Side-chain substitutions in an antibody Fv modelled against a CdiI immunity protein

The starting design was an antibody Fv that sat across loops and neighbouring helices of a CdiI immunity protein domain-containing protein from Actinomycetota. All structures and binding changes described here came from computational prediction, not from measurement.

Target sequence: MRNVDEASELTHFLSVYYGEDFETWWSGLDQYLDDDPPEDQQELIQEIEHVLADRTRTDEQLGDLLESRGFYGYLSDTPGGYRGWLEEIARRVRAHLADA

Starting heavy-chain and light-chain sequences: VH: QVQLPESGPRLVKPSETLSLTCSVSGEPNDDFMFPYTWIRQHPGKGLEWIGNINVFGYTNYSPSLKTRLTISIDTSKNQFYLRLNSATAADTAVYYCARLSSGIPIGILNPDDDNVWGQGTTVTVSS VL: DIVMTQSPLSLPVTPGEPASISCRSSQSLLGRNGIILLDWYLQKPGQSPQLLIYLASNRASGVPDRFSGSGSGTYFTLKISRVEAEDVGVYYCMQRLETPYTFGQGTKVEIK

Predicted structure:
Amino acid sequence: MRNVDEASELTHFLSVYYGEDFETWWSGLDQYLDDDPPEDQQELIQEIEHVLADRTRTDEQLGDLLESRGFYGYLSDTPGGYRGWLEEIARRVRAHLADA
Amino acid sequence: QVQLPESGPRLVKPSETLSLTCSVSGEPNDDFMFPYTWIRQHPGKGLEWIGNINVFGYTNYSPSLKTRLTISIDTSKNQFYLRLNSATAADTAVYYCARLSSGIPIGILNPDDDNVWGQGTTVTVSS
Amino acid sequence: DIVMTQSPLSLPVTPGEPASISCRSSQSLLGRNGIILLDWYLQKPGQSPQLLIYLASNRASGVPDRFSGSGSGTYFTLKISRVEAEDVGVYYCMQRLETPYTFGQGTKVEIK
């Protein structure tokens, strides 16, 4: 069982699959879904939902949070921003789990 | 190859709505990070970014145009639209539809696949 | 909005000679994780703009190596080591650190 700050599934997801050398925006997710079991995938969804439920956070503060967890992408100019990207990650993981 | 022809009326009367369509042909990119963008170029002047939309419907609008501006998408037709209400002579320009990448993975992104422009269409706002 | 200022606005050149265009931003274009959100475009006569340099220093595919970009913070330079006749047109810098994306005024490069 991972604690929230050090071994969270979101931190694992970001730092391993979206660190310095990811090649495309979705290849990291595809590799994660191949590598990690459904229990971890469910935990990832729950952590994303928890992060997004904090309505006091601006999108730049979300960017700061993701960067502190090892995310190397830049989304400040993207339609939907960091919030929209996390929502799309969660949507795709849910779709993958439903297909399994 | 992706192509982005712009279409719509070339003459618009003052106070009316300027409406343009961008038709996407070829291999469309339905990725969150590859928004479609409207840019205009005023006569004898430089480029002005208007706004963008991705295939999921998220938008960014230029603040100077935001109160008059709507950008929308019909994914079933592979079309994106520009509507600019209350047109004035200052809206006379060449209008471009473009696919310009947003979001950057460090060291990997090649924007050539993400940097496609239409040929442009001239819109004149005049009585 | 981030203001982008180019210099010079007009640049007559002799083929074979070097050319240099500068671009200054009203604030740093350094984004998260050290990326520099500054691109250069070339609009050749009668054409749509085309990407030339991305992220300050990376040449787009098919762009000859006589083109190079450099700079950081608020000051950026595009250099052409040996100008050719096909290089005429208007060069724009553009920031994409934040929306609205903004362009410099353009630098018109033409043969003397």

Residues are numbered sequentially along each chain. Heavy-chain CDR-H3 lay along the target loop from Tyr72 to Thr78, while CDR-H1 and CDR-H2 reached target Trp25, Trp26, Pro79 and the helix bearing Glu88. Light-chain Arg32 formed salt bridges with target Glu60, Asp64 and Glu67, and other light-chain residues met Tyr72, Tyr74 and Asp77.

The first variant, heavy-chain Phe56→Leu in CDR-H2, was predicted to stabilize the complex. The phenylalanine had rested against target Glu88, which the leucine only grazed. Elsewhere, light-chain Arg96 gained a salt bridge with target Asp77, and heavy-chain Met33 traded target Trp85 for Thr78. The benefit may have come from these adjustments, since position 56 itself gained nothing. Leu56 was carried forward.

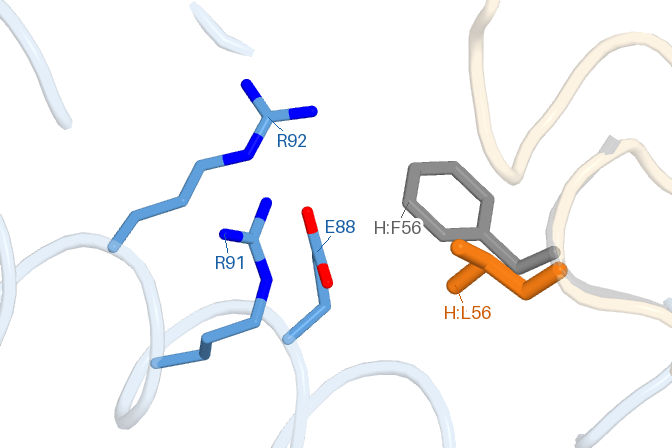
Heavy-chain Phe56→Leu near target Glu88, Arg91 and Arg92, with the old side chain in gray, the new one in orange and target residues in blue. Dashes in these pictures mark polar contacts in a single prediction; some don't hold up in repeat predictions, and the text doesn't count them.

With light-chain Asn33→Phe in CDR-L1, computed binding went up. The asparagine had touched target Tyr72, and the phenylalanine kept that contact while extending to Glu67. An aromatic ring probably covers the tyrosine and the aliphatic part of the glutamate better than a small amide does. Heavy-chain Ile106 also gained a main-chain hydrogen bond with target Tyr72. This variant became the best design so far.

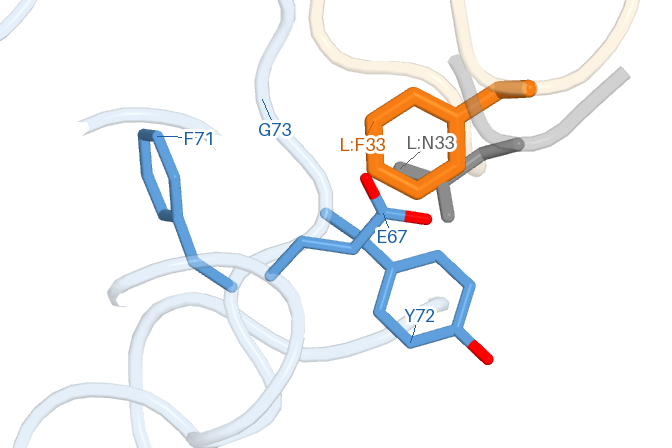
Light-chain Asn33→Phe with target Glu67, Phe71, Tyr72 and Gly73.

Heavy-chain Met33→Leu and Ile108→Arg, made together, were predicted to stabilize the complex. In CDR-H1, the leucine retained the methionine's contact with target Trp25 but exchanged Leu75 and Trp85 for Thr78. In CDR-H3, the arginine lay against target Glu23 as the isoleucine had, and added a hydrogen bond to its backbone. Leucine suits a greasy surface and arginine an acidic one, but their contributions could not be separated. Both were kept.

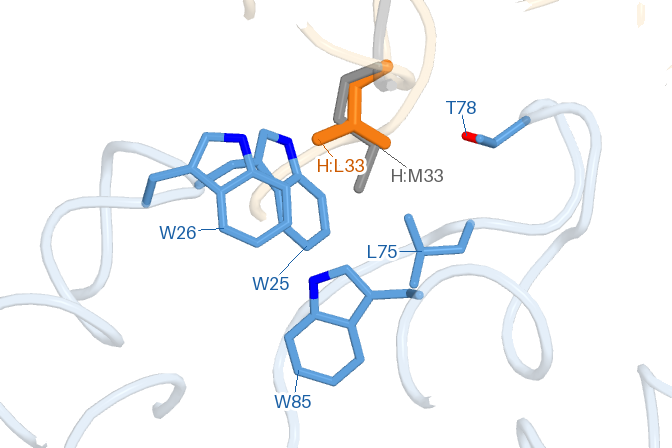
Heavy-chain Met33→Leu with target Trp25, Trp26, Leu75, Thr78 and Trp85.

Computed binding went down with light-chain Tyr101→Val in CDR-L3. The tyrosine had hydrogen-bonded to the backbone of target Asp77, whereas the valine made no lasting contact, presumably because it is short and has no hydroxyl. Heavy-chain Arg108 also lost its hydrogen bond to target Glu23. Tyr101 stayed.

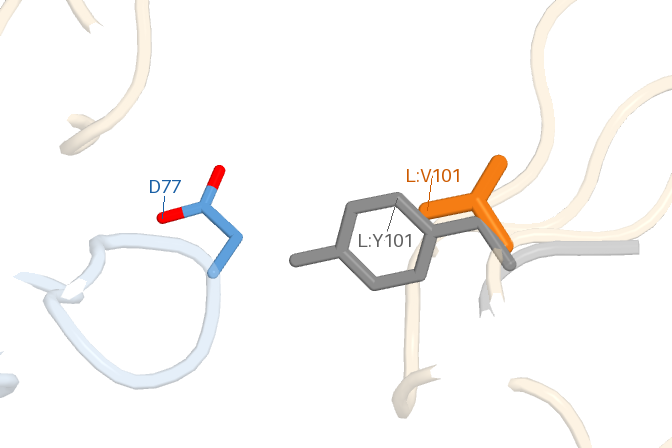
Light-chain Tyr101→Val beside target Asp77.

Heavy-chain Asp31→Thr in CDR-H1 left computed binding about the same. The aspartate had leaned on target Trp26 and hydrogen-bonded to it, and the threonine did neither. Neighbouring heavy-chain Asp30 took over both roles and formed a salt bridge with target Arg92, which may have offset the loss. The substitution was not adopted.

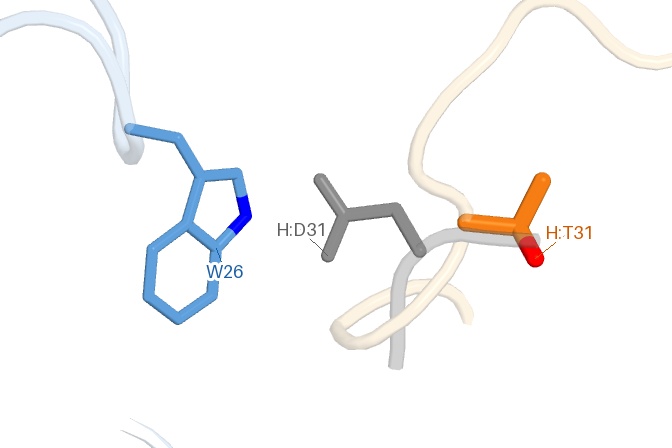
Heavy-chain Asp31→Thr beside target Trp26.

Heavy-chain Tyr58→Thr in CDR-H2 was predicted neither to stabilize nor to destabilize the complex appreciably. The tyrosine had spanned target Pro79, Gly80 and Gly84 and hydrogen-bonded to Glu87, while the threonine reached only Pro79. Despite its broad footprint, the ring apparently contributed little. The best design so far was unchanged.

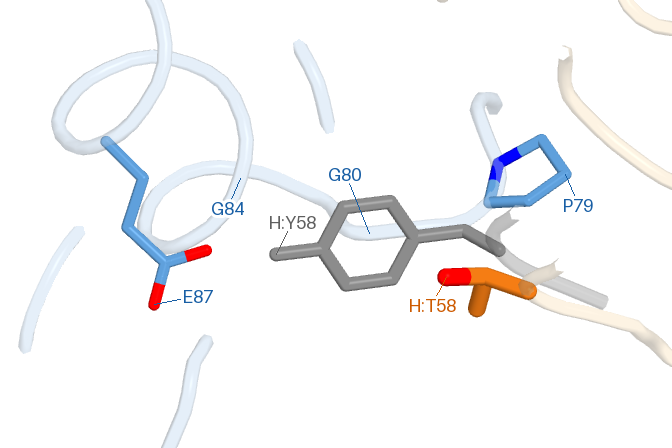
Heavy-chain Tyr58→Thr with target Pro79, Gly80, Gly84 and Glu87.

The variant with heavy-chain Pro35→Ala in CDR-H1 raised computed binding. Both residues touched target Pro79, and the differences lay in CDR-H3. There Ile106 gained contact with target Tyr74, and Arg108 exchanged its hydrogen bond to the backbone of target Glu23 for a salt bridge with the side chain. The smaller, less constrained alanine may have let the loops settle more closely. Ala35 was carried forward.

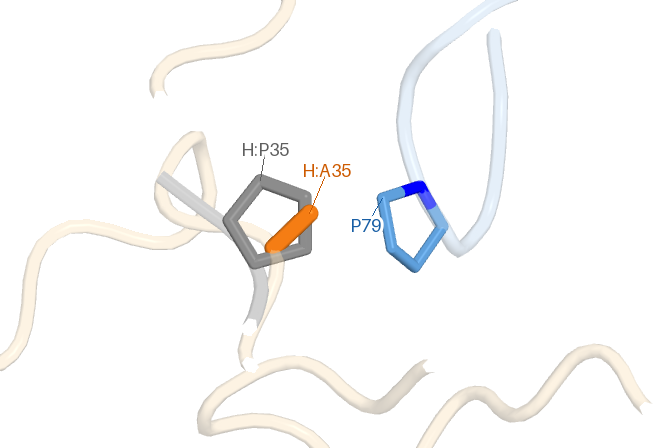
Heavy-chain Pro35→Ala beside target Pro79.

At the same position, heavy-chain Ala35→Leu was predicted to destabilize the complex. The leucine still met target Pro79, but heavy-chain Asn54 lost its contact with that proline, and heavy-chain Gly103 lost its backbone hydrogen bond to target Thr78. Together with the preceding variant, this suggested a tight space where extra bulk displaces neighbours. Ala35 remained.

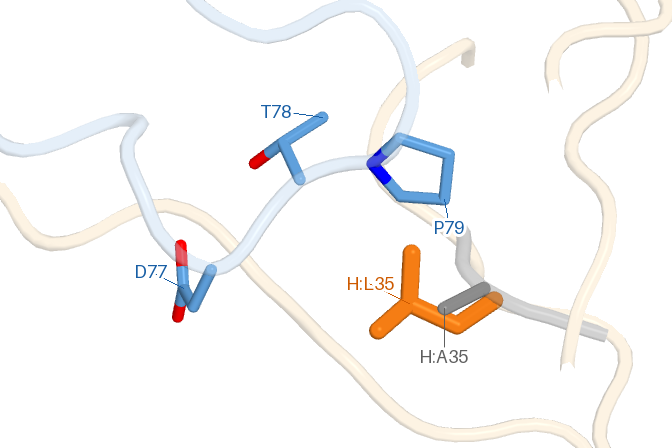
Heavy-chain Ala35→Leu with target Asp77, Thr78 and Pro79.

Combining heavy-chain Asp30→Glu with Tyr58→Glu had little effect on computed binding. Asp30 had only skimmed target Glu88, Arg91 and Arg92, and Glu30 held no persistent contact. Glu58 touched target Gly80 but put a negative charge near Glu87, the tyrosine's former hydrogen-bond partner. Heavy-chain Ser102 and Gly103 also lost hydrogen bonds to target Thr78. The contacts did not explain why this was tolerated, and neither substitution was kept.

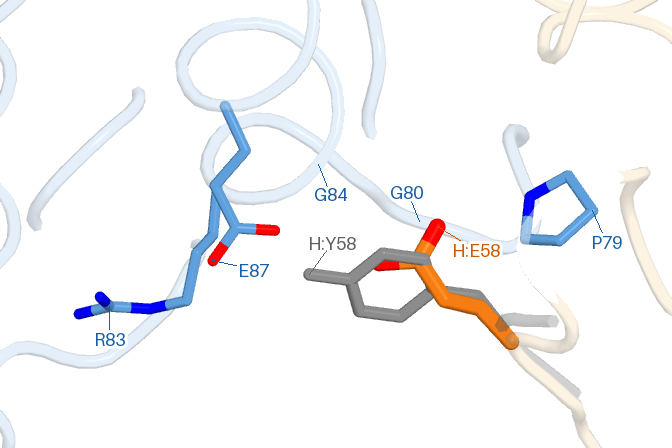
Heavy-chain Tyr58→Glu with target Pro79, Gly80, Arg83, Gly84 and Glu87.

Heavy-chain Ile104→Leu in CDR-H3 lowered computed binding. Main-chain hydrogen bonding with target Tyr74 survived, but the isoleucine's side-chain contact with that residue did not. Because the two residues are isomers, shape was the likely cause, with branching close to the backbone fitting the tyrosine better. Ile104 was retained.

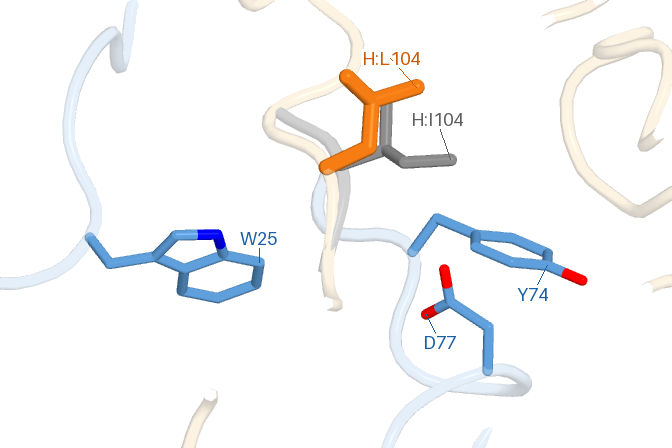
Heavy-chain Ile104→Leu with target Trp25, Tyr74 and Asp77.

Computed binding hardly moved when heavy-chain Arg108→Ser was paired with light-chain Ile35→Leu. The serine gave up the salt bridge with target Glu23 and only brushed Phe22 and Glu23. The CDR-L1 leucine lay against target Tyr74, as the isoleucine had. Unless opposing effects cancelled, the salt bridge was dispensable and either hydrophobic residue served. The pair was set aside.

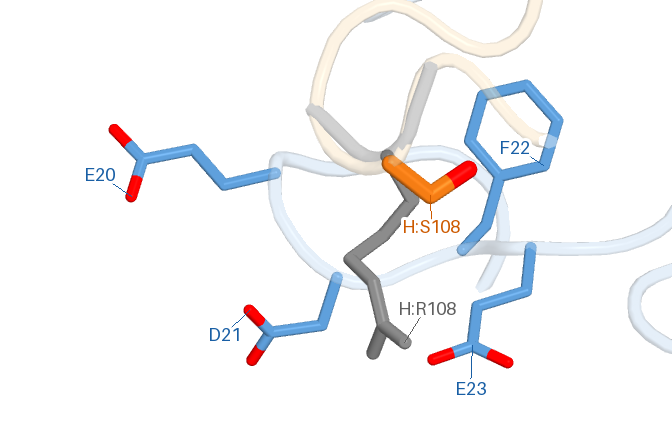
Heavy-chain Arg108→Ser with target Glu20, Asp21, Phe22 and Glu23.

Heavy-chain Asn52→Ser with light-chain Phe33→Tyr gave much the same predicted stability. Position 52 in CDR-H2 stayed at the fringe of target Pro79. The tyrosine preserved the phenylalanine's contacts with target Glu67 and Tyr72, extended to Gly73 and Tyr74, and hydrogen-bonded to the backbone of Phe71 and Gly73. The ring may already have supplied most of the benefit, since a buried hydroxyl must give up bonds to water. Neither substitution was carried forward.

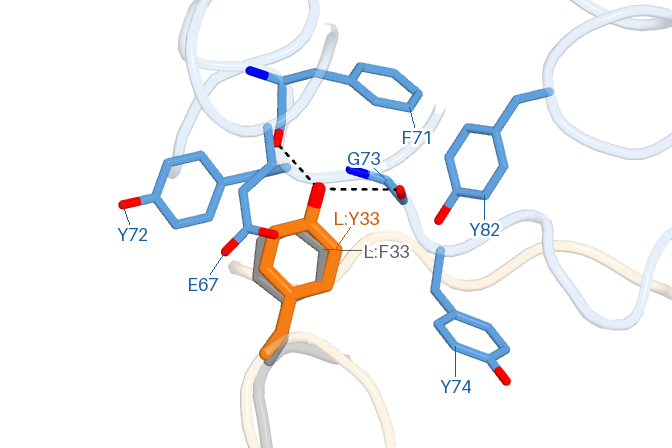
Light-chain Phe33→Tyr with target Glu67, Phe71, Tyr72, Gly73, Tyr74 and Tyr82.

Light-chain Ile35→Ser was predicted to destabilize the complex. The isoleucine had lain against target Tyr74, which the serine failed to engage. New contacts elsewhere, including a salt bridge between light-chain Arg32 and target Glu60, did not compensate. As leucine had been tolerated, the position seemed to need hydrophobic bulk. Ile35 stayed.

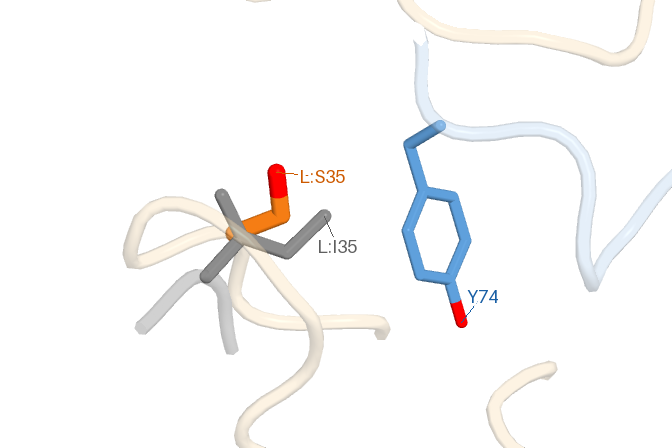
Light-chain Ile35→Ser beside target Tyr74.

After heavy-chain Ile106→Val in CDR-H3, computed binding was essentially level. The valine kept the main-chain hydrogen bond with target Tyr72 and the contacts with Tyr72 and Tyr74, losing only Gly73. The extra carbon of isoleucine thus appeared to matter little. The valine was not taken up.

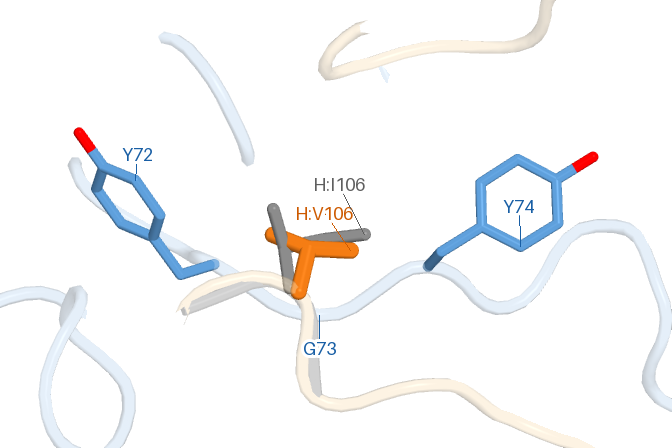
Heavy-chain Ile106→Val with target Tyr72, Gly73 and Tyr74.

Heavy-chain Asn110→Lys, also in CDR-H3, made no clear difference to computed binding. The asparagine had hydrogen-bonded to the backbone of target Glu23, whereas the lysine found no stable partner despite its complementary charge. The lost bond was probably peripheral. Asn110 remained.

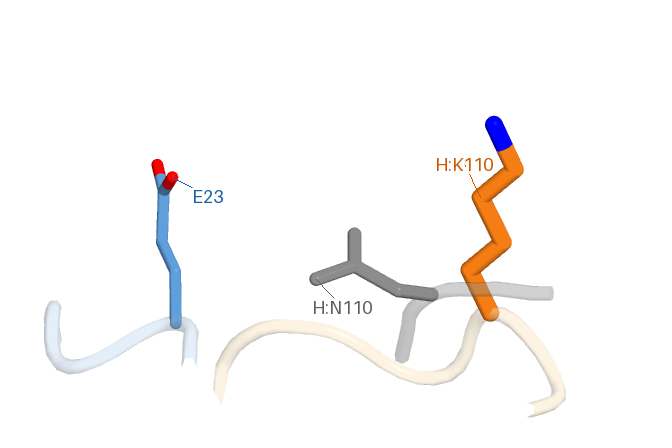
Heavy-chain Asn110→Lys near target Glu23.

For heavy-chain Asn60→Asp in CDR-H2, the predicted stability of the complex was about unchanged. Both side chains made only marginal contact with target Pro79, so the added charge presumably had little to act on. The best design so far stood.

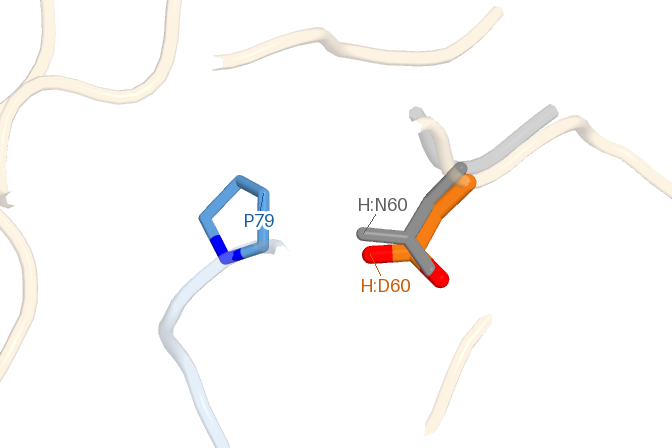
Heavy-chain Asn60→Asp near target Pro79.

Heavy-chain Leu56→Tyr together with Arg108→Gln sent computed binding neither up nor down to any clear degree. Where the leucine had grazed target Gly84 and Glu88, the tyrosine rested on Glu88 and Arg91 and hydrogen-bonded to Arg91. The glutamine stayed against target Glu23 without the salt bridge. A gain may have balanced a loss, or both effects may have been small. The pair was not kept.

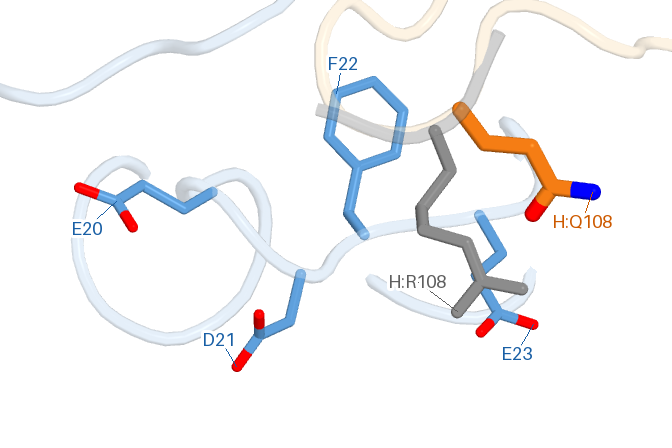
Heavy-chain Arg108→Gln with target Glu20, Asp21, Phe22 and Glu23.

The best design overall carried heavy-chain Met33→Leu, Pro35→Ala, Phe56→Leu and Ile108→Arg, with light-chain Asn33→Phe. Its computed binding was far above that of the starting design, and its interface was predicted with confidence.

Final sequences: VH: QVQLPESGPRLVKPSETLSLTCSVSGEPNDDFLFAYTWIRQHPGKGLEWIGNINVLGYTNYSPSLKTRLTISIDTSKNQFYLRLNSATAADTAVYYCARLSSGIPIGRLNPDDDNVWGQGTTVTVSS VL: DIVMTQSPLSLPVTPGEPASISCRSSQSLLGRFGIILLDWYLQKPGQSPQLLIYLASNRASGVPDRFSGSGSGTYFTLKISRVEAEDVGVYYCMQRLETPYTFGQGTKVEIK

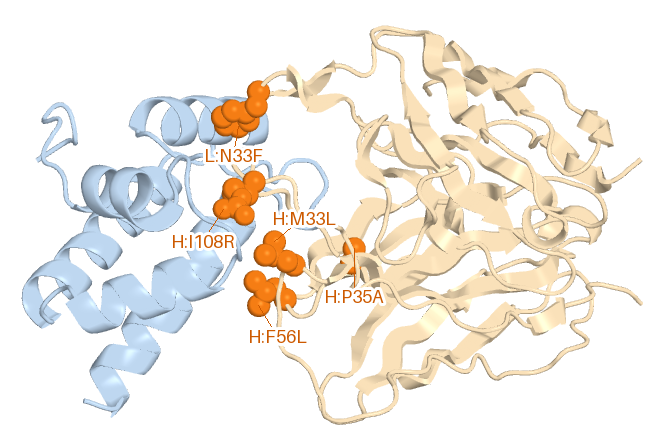
The final complex, with the target in pale blue, the binder in pale orange and side chains that differ from the start as orange spheres.

The predictions favored a binder built around the target loop from Tyr72 to Pro79. Target Tyr74 called for well-shaped hydrophobic partners: isoleucine at heavy-chain 104, isoleucine or leucine at light-chain 35, and isoleucine or valine at heavy-chain 106. An aromatic ring at light-chain 33 suited target Tyr72 and Glu67, alanine at heavy-chain 35 suited Pro79, and tyrosine was preferred to valine at light-chain 101 near Asp77. CDR-H3 backbone hydrogen bonds, heavy-chain Phe32 against target Trp85 and light-chain Arg32 against the acidic helix also carried the modelled interface, although Phe32 and Arg32 were never substituted.

Leucine was favored over phenylalanine at heavy-chain 56, while heavy-chain Leu33 and Arg108 were favored only as a pair. Heavy-chain positions 30, 31, 52, 58, 60, 108 and 110 tolerated substitutions, some tested only in combination. The predictions argued against bulk at heavy-chain 35, altered branching at heavy-chain 104, a small polar residue at light-chain 35 and shortening light-chain Tyr101.